Biochemist: The target is a MOSC domain-containing protein from Eubacteriales.

Target sequence: MQSGYVESLQIQRKKGQPFECVTFVELEAGKGIAGDCHALGGEKQIALISSKSKQWIRKQETEGLCFRKFQENIVTQGIDYTLLNEGDILITDQAAIEIGPYTKRCFPECILRQTDRPCVLTSGTCFGKVIKSGKIQIGEQIRHIE

Starting binder: HPGESPGERRERERREADERLAEKLFRRLLRLIRSGRRTRRVLRARRHIIEDLLRLFSPEMIREVLPRVLRSMQ

Backbone model:
């Protein structure tokens, strides 16, 4: 069982506006993050990325197609995303997120794909849906339940 | 559900989501217990799941869901 921490939180209040860093969010079961324009229900209510993946992206001299396009709500530290599977749960003190079936798609136009190089966005990110309402704040413990 | 207000629908859906999560946590707990493994890691995992169940759900929900899961896993 993996355990880690919420490193940062971001929301997008209106489509087309930049994401805002916030210190806490309210998760609404069946919808997503309150005040976030992506809180429309469905399978991609929450976008998550590991801190390790963000650090890897910052060090790359060759920029993959999606490095600036992937937008996340939650950055975690201490969770290995290669161990996350569809249906697994990320649980905090009050809230829970179920990992969905969708991953970041890799486009054939991407230079990393064309040169057969790995990209962490396919293995270091995931989408989920809120299955227990509650508050999440920066620094809070988050645990992976298979 | 005919005659259900939007508020009543929201409450019913929340309860149904809670039941599904509680069932998932109970199934995981029971799988750990039935594995027969008693390593420090396994015992800690069992304790954490029990604490999650008690923290997130009412006693009424637990009493309703646990027997259902036990029957389904026999």

None of these binders has been made or assayed, so all structures and binding effects are predictions.

With the starting binder as the template, what does L56→F in helix 2 do?

Structural biologist: It is predicted to diminish binding sharply. The leucine rests against target I91, Q94 and K132, and its backbone hydrogen-bonds to K132. With phenylalanine, the binder has no reliable placement on the target, so I can only infer that the ring fits this spot poorly.

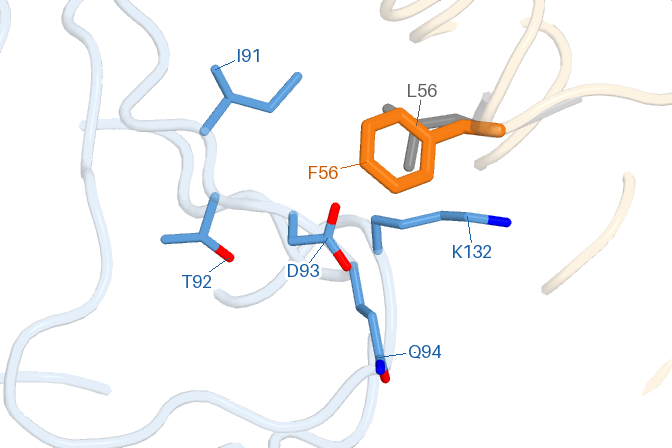
L56→F overlaid on the template's pose, with the old side chain in gray, the new one in orange, and target I91, T92, D93, Q94 and K132 in blue. The close-ups each come from a single predicted structure, whose polar contacts are dashed; the description keeps to bonds found in a majority of the models.

Biochemist: What about L56→I, an isomer of the leucine?

Structural biologist: That variant comes out far behind in the prediction, and its position on the target is uncertain. Isoleucine is just as large and similarly hydrophobic, but it branches closer to the backbone. This suggests that shape matters, either for the fit against target I91, Q94 and K132 or for the binder's helix.

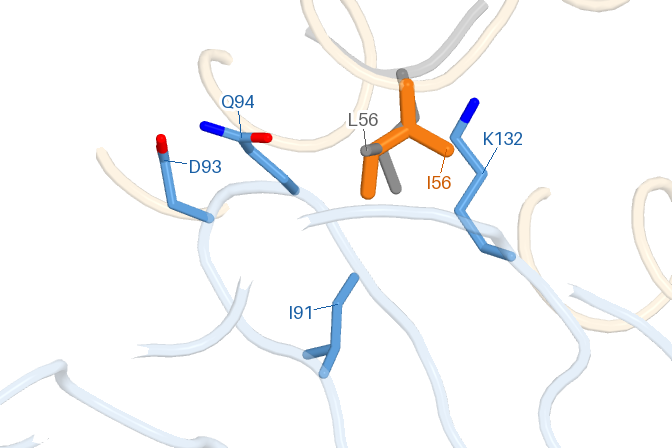
L56→I beside target I91, D93, Q94 and K132.

Biochemist: One residue earlier in helix 2, how does R55→K fare?

Structural biologist: Predicted binding is greatly diminished. The arginine lies against target D93, forms a salt bridge with it and hydrogen-bonds to the backbone of T92 and D93, despite the like charge of target R143 nearby. Lysine gives no dependable complex. It keeps the charge, but its amine probably cannot reproduce the reach and hydrogen bonding of the flat guanidinium group.

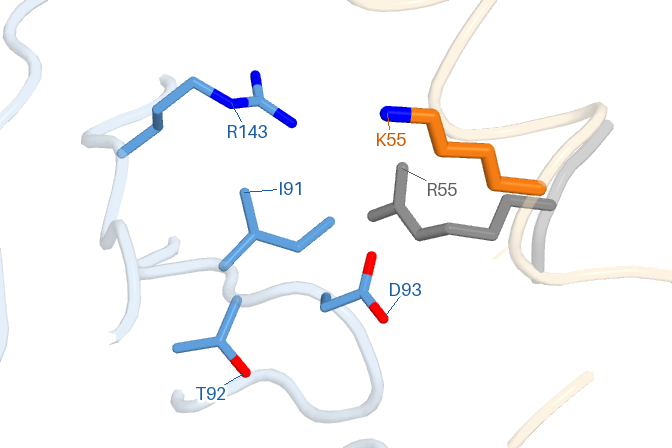
R55→K with target I91, T92, D93 and R143.

Biochemist: And a neutral polar residue there, R55→N?

Structural biologist: It falls far behind the template in the prediction, with no clear binding arrangement. Asparagine can donate hydrogen bonds, but it cannot form the salt bridge with target D93 and is likely too short to reach the backbone that arginine engages.

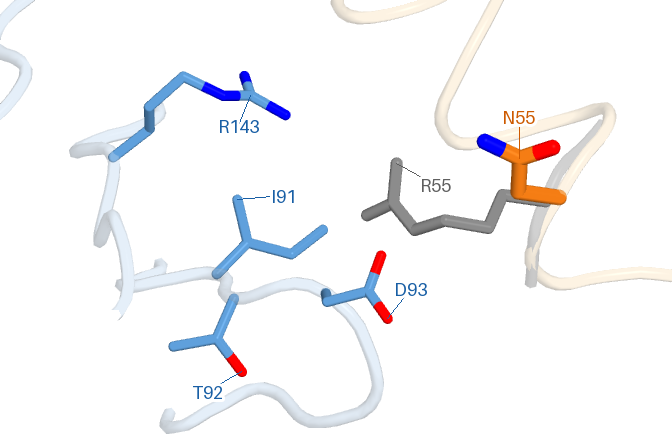
R55→N overlaid on the template's pose, near target I91, T92, D93 and R143.

Biochemist: What happens with H48→Q, also in helix 2?

Structural biologist: Predicted binding is essentially unchanged, so the template keeps H48. Histidine leans on target R143, whereas glutamine only grazes R143 and M1. Apparently the ring's contact can be given up at little cost, at least for a neutral polar replacement.

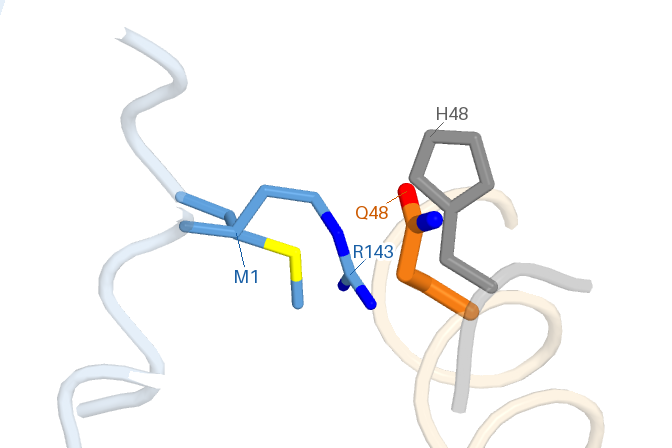
H48→Q next to target M1 and R143.

Biochemist: Over in helix 1, what is the effect of K24→R?

Structural biologist: The two come out about level in the prediction, and K24 stays. Both side chains lie against target I89 and form a salt bridge with E98. Arginine adds a hydrogen bond to the backbone of target G87, and binder F57 gains contact with target K132. These additions bring no evident advantage, so either long, positive side chain seems to serve.

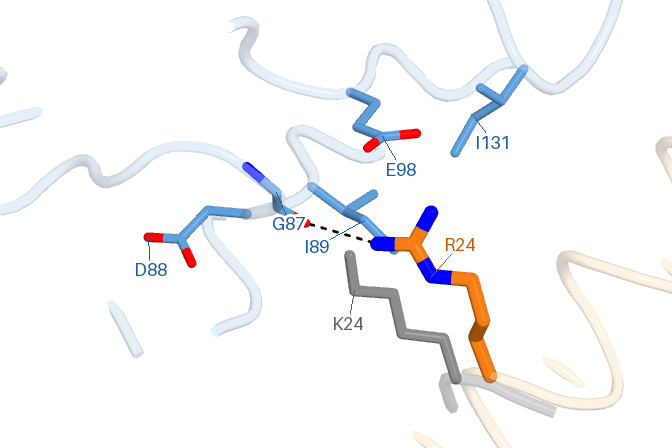
K24→R among target G87, D88, I89, E98 and I131.

Biochemist: Back in helix 2, how does H48→E compare?

Structural biologist: This substitution is predicted to diminish binding. One might expect glutamate to pair with target R143, which the histidine touches, but no trustworthy complex emerges. Since the similarly sized glutamine is tolerated, the negative charge is the likely problem, although the contacts do not show why.

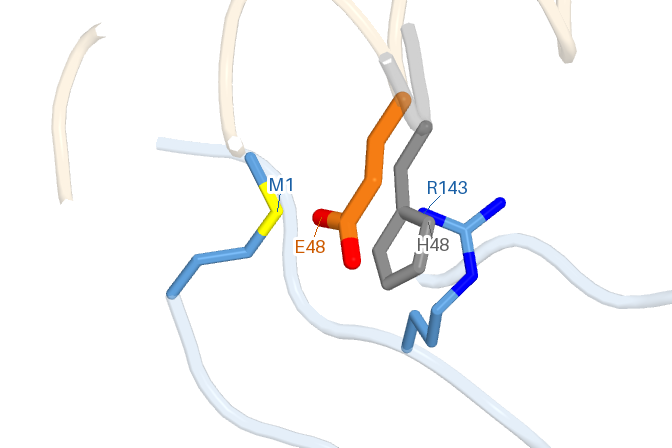
H48→E with target M1 and R143.

Biochemist: What does the prediction make of L56→T?

Structural biologist: It puts the variant far behind and cannot place it with confidence. Threonine is shorter and more polar than leucine, so it probably covers target I91 and the stem of K132 less well. Like isoleucine, it also branches near the backbone, which helices tend to disfavor.

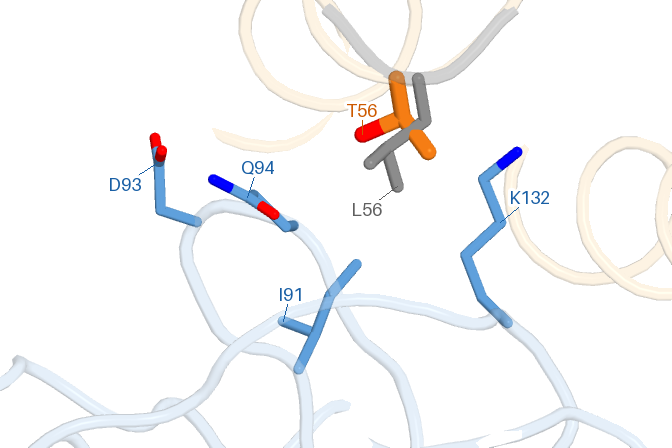
L56→T overlaid on the template's pose, beside target I91, D93, Q94 and K132.

Biochemist: How about R55→A?

Structural biologist: Binding is predicted to diminish steeply, and the docking becomes uncertain. A methyl group can supply neither the salt bridge to target D93 nor the hydrogen bonds to the neighboring backbone. Alanine suits helices and removes any repulsion from target R143, so the result points to the value of arginine's own interactions.

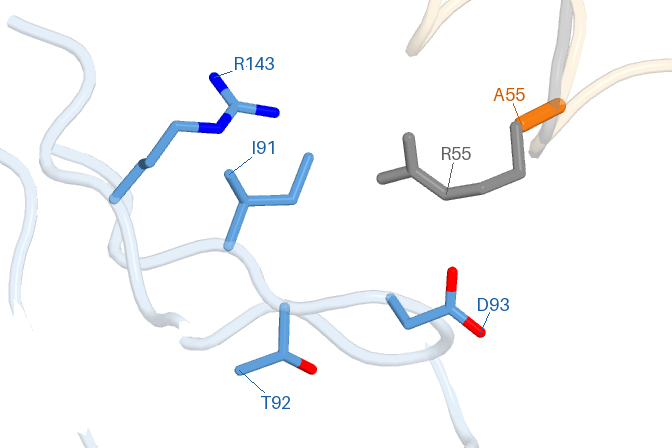
R55→A overlaid on the template's pose, with target I91, T92, D93 and R143.

Biochemist: And alanine next door, L56→A?

Structural biologist: It lands far behind in the prediction, without a well-defined complex. Alanine presumably leaves empty the space that leucine fills against target I91, Q94 and K132. With phenylalanine, isoleucine and threonine also trailing, the position appears to need leucine's particular size and shape.

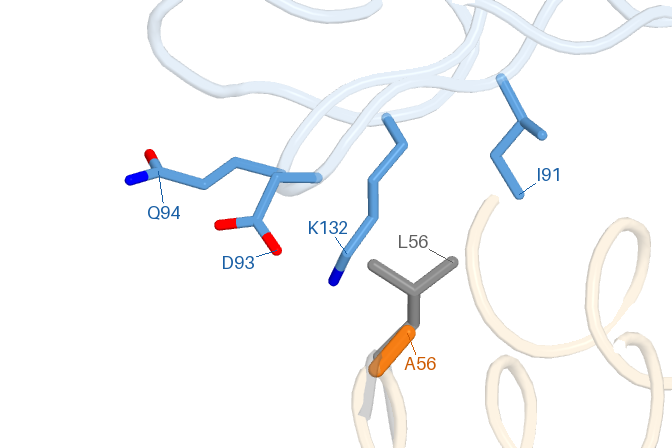
L56→A overlaid on the template's pose, near target I91, D93, Q94 and K132.

Biochemist: In helix 1, what comes of R28→W?

Structural biologist: The substitution is predicted to diminish binding severely. Arginine lies along E146, the last residue of the target sequence, and hydrogen-bonds to its backbone. The tryptophan variant has no convincing placement. Its broad, rigid ring system may be hard to accommodate here.

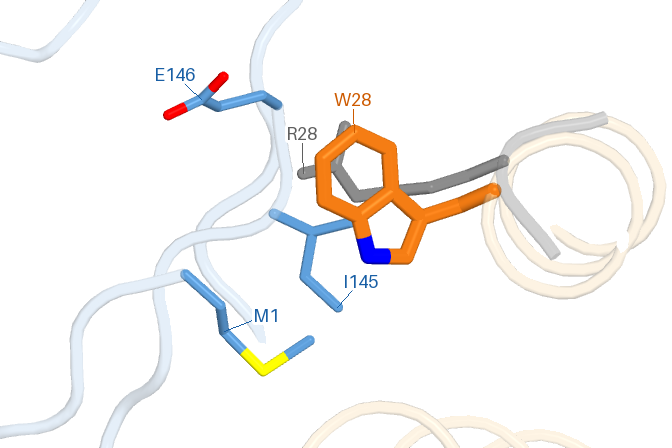
R28→W with target M1, I145 and E146.

Biochemist: A turn earlier on that helix, how does L25→M do?

Structural biologist: It comes out a long way behind in the prediction. Leucine makes a hydrophobic contact with target I145, while methionine leaves the complex unresolved. Methionine is also nonpolar, but its flexible, unbranched chain may pack less snugly against the target or within the binder.

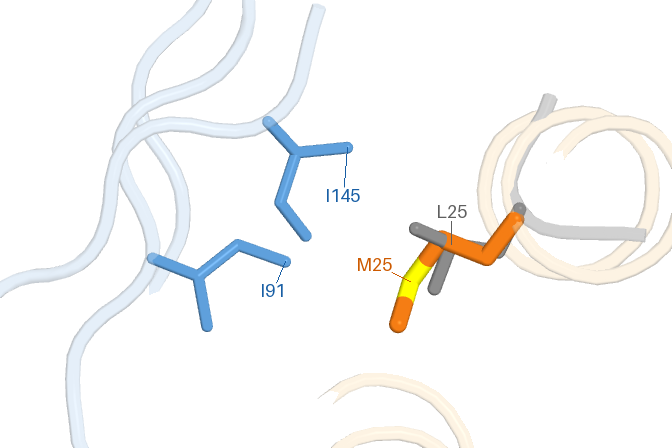
L25→M near target I91 and I145.

Biochemist: What about E64→S, in helix 3?

Structural biologist: This one is predicted to boost binding, and the variant becomes the template. Neither glutamate nor serine keeps a steady contact with the target, so the contacts do not explain the gain. An indirect effect through the binder's overall charge or conformation is possible.

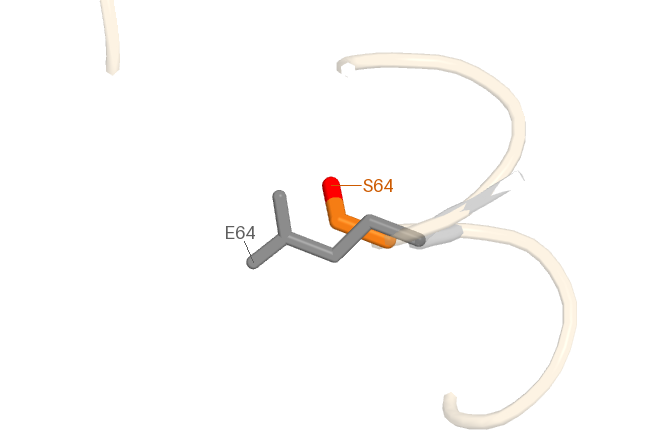
E64→S, with no target residue close enough to be drawn.

Biochemist: With S64 in place, what does A45→E in helix 2 do?

Structural biologist: The prediction puts it far behind the new template, so A45 stays. Alanine just brushes target M1, and with glutamate the binder has no reliable position. A longer, charged side chain may be crowded there, or may lose contact with water without gaining a partner.

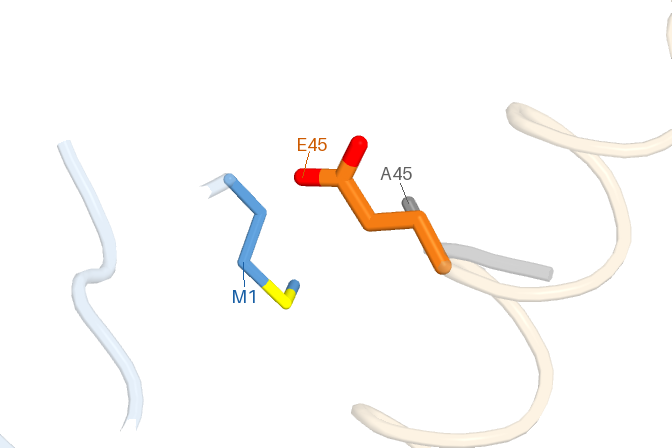
A45→E beside target M1.

Biochemist: Returning to helix 1, how does R28→I fare?

Structural biologist: It comes out far ahead in the prediction and joins S64 in the template. In the S64 background, arginine only skims target I145 and E146. Isoleucine settles against I145, while binder L25 loses its contact with that residue. Given the tryptophan result, I infer that this spot rewards a compact hydrophobic side chain more than sheer nonpolar bulk.

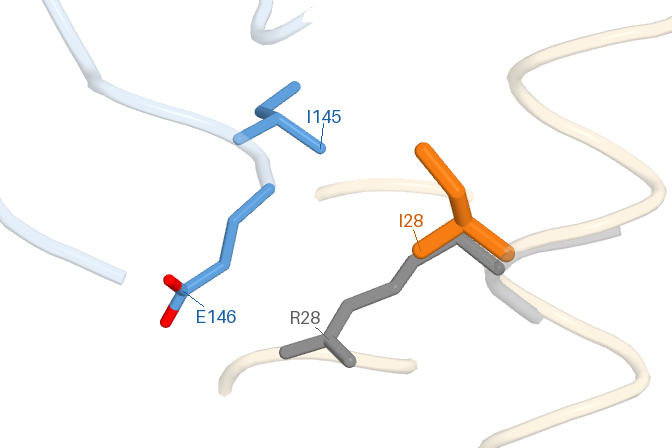
R28→I with target I145 and E146.

Biochemist: And L21→F, on the same helix?

Structural biologist: Phenylalanine is predicted to boost binding and is carried forward. In this template, leucine packs only against target K132. The ring keeps that contact and also reaches I89, I91, A96 and I131, a hydrophobic patch on the target's strands. Binder K24 loses its salt bridge with target E98, but the broader nonpolar coverage seems to outweigh that.

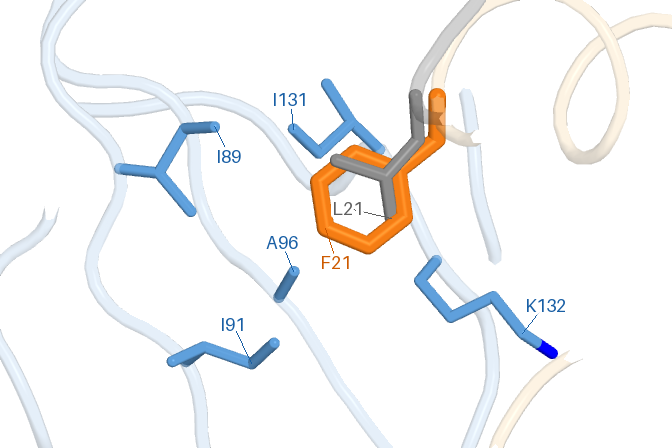
L21→F among target I89, I91, A96, I131 and K132.

Biochemist: Which design ranks highest overall?

Structural biologist: The one with L21→F + R28→I + E64→S. It comes out far ahead of the starting binder in the prediction, and its interface is modelled with confidence.

Its sequence is: HPGESPGERRERERREADERFAEKLFRILLRLIRSGRRTRRVLRARRHIIEDLLRLFSPEMIRSVLPRVLRSMQ

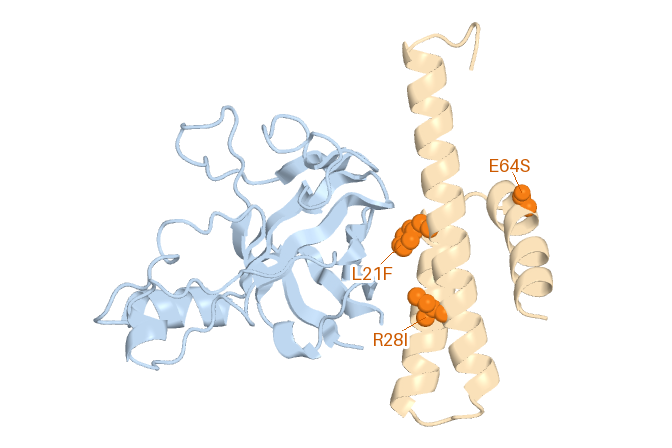
The whole final complex, with the target in pale blue, the binder in pale orange and the side chains that differ from the start as orange spheres.

Biochemist: So what does this target want from a binder?

Structural biologist: The predictions favor well-fitted hydrophobic side chains over the target's strands, supported by specific polar contacts. On binder helix 1, that means an aromatic ring at 21 for the patch around target I89, I91 and I131, and a compact aliphatic residue at 28 for target I145. Leucine is preferred at binder 56, beside target Q94 and K132, and over methionine at binder 25, although that comparison comes before I28 is present.

Among the polar contacts, the predictions strongly favor arginine at binder 55, for target D93 and the adjoining backbone. Binder D18 and D52 form salt bridges with target K132 and R143, respectively, and binder R31 hydrogen-bonds to the backbone of target E146, but no variant probes their importance. There is some freedom at binder 24, which takes lysine or arginine, and at 48, which takes histidine or glutamine. Away from the interface, serine is favored over glutamate at 64.

The substitutions to avoid in the binder, according to the predictions, are glutamate at 45 or 48, tryptophan at 28, and shorter side chains at 55. Even conservative swaps such as L56→I, R55→K and L25→M are predicted to diminish binding sharply, so matching charge or hydrophobicity appears insufficient without the shape to go with it.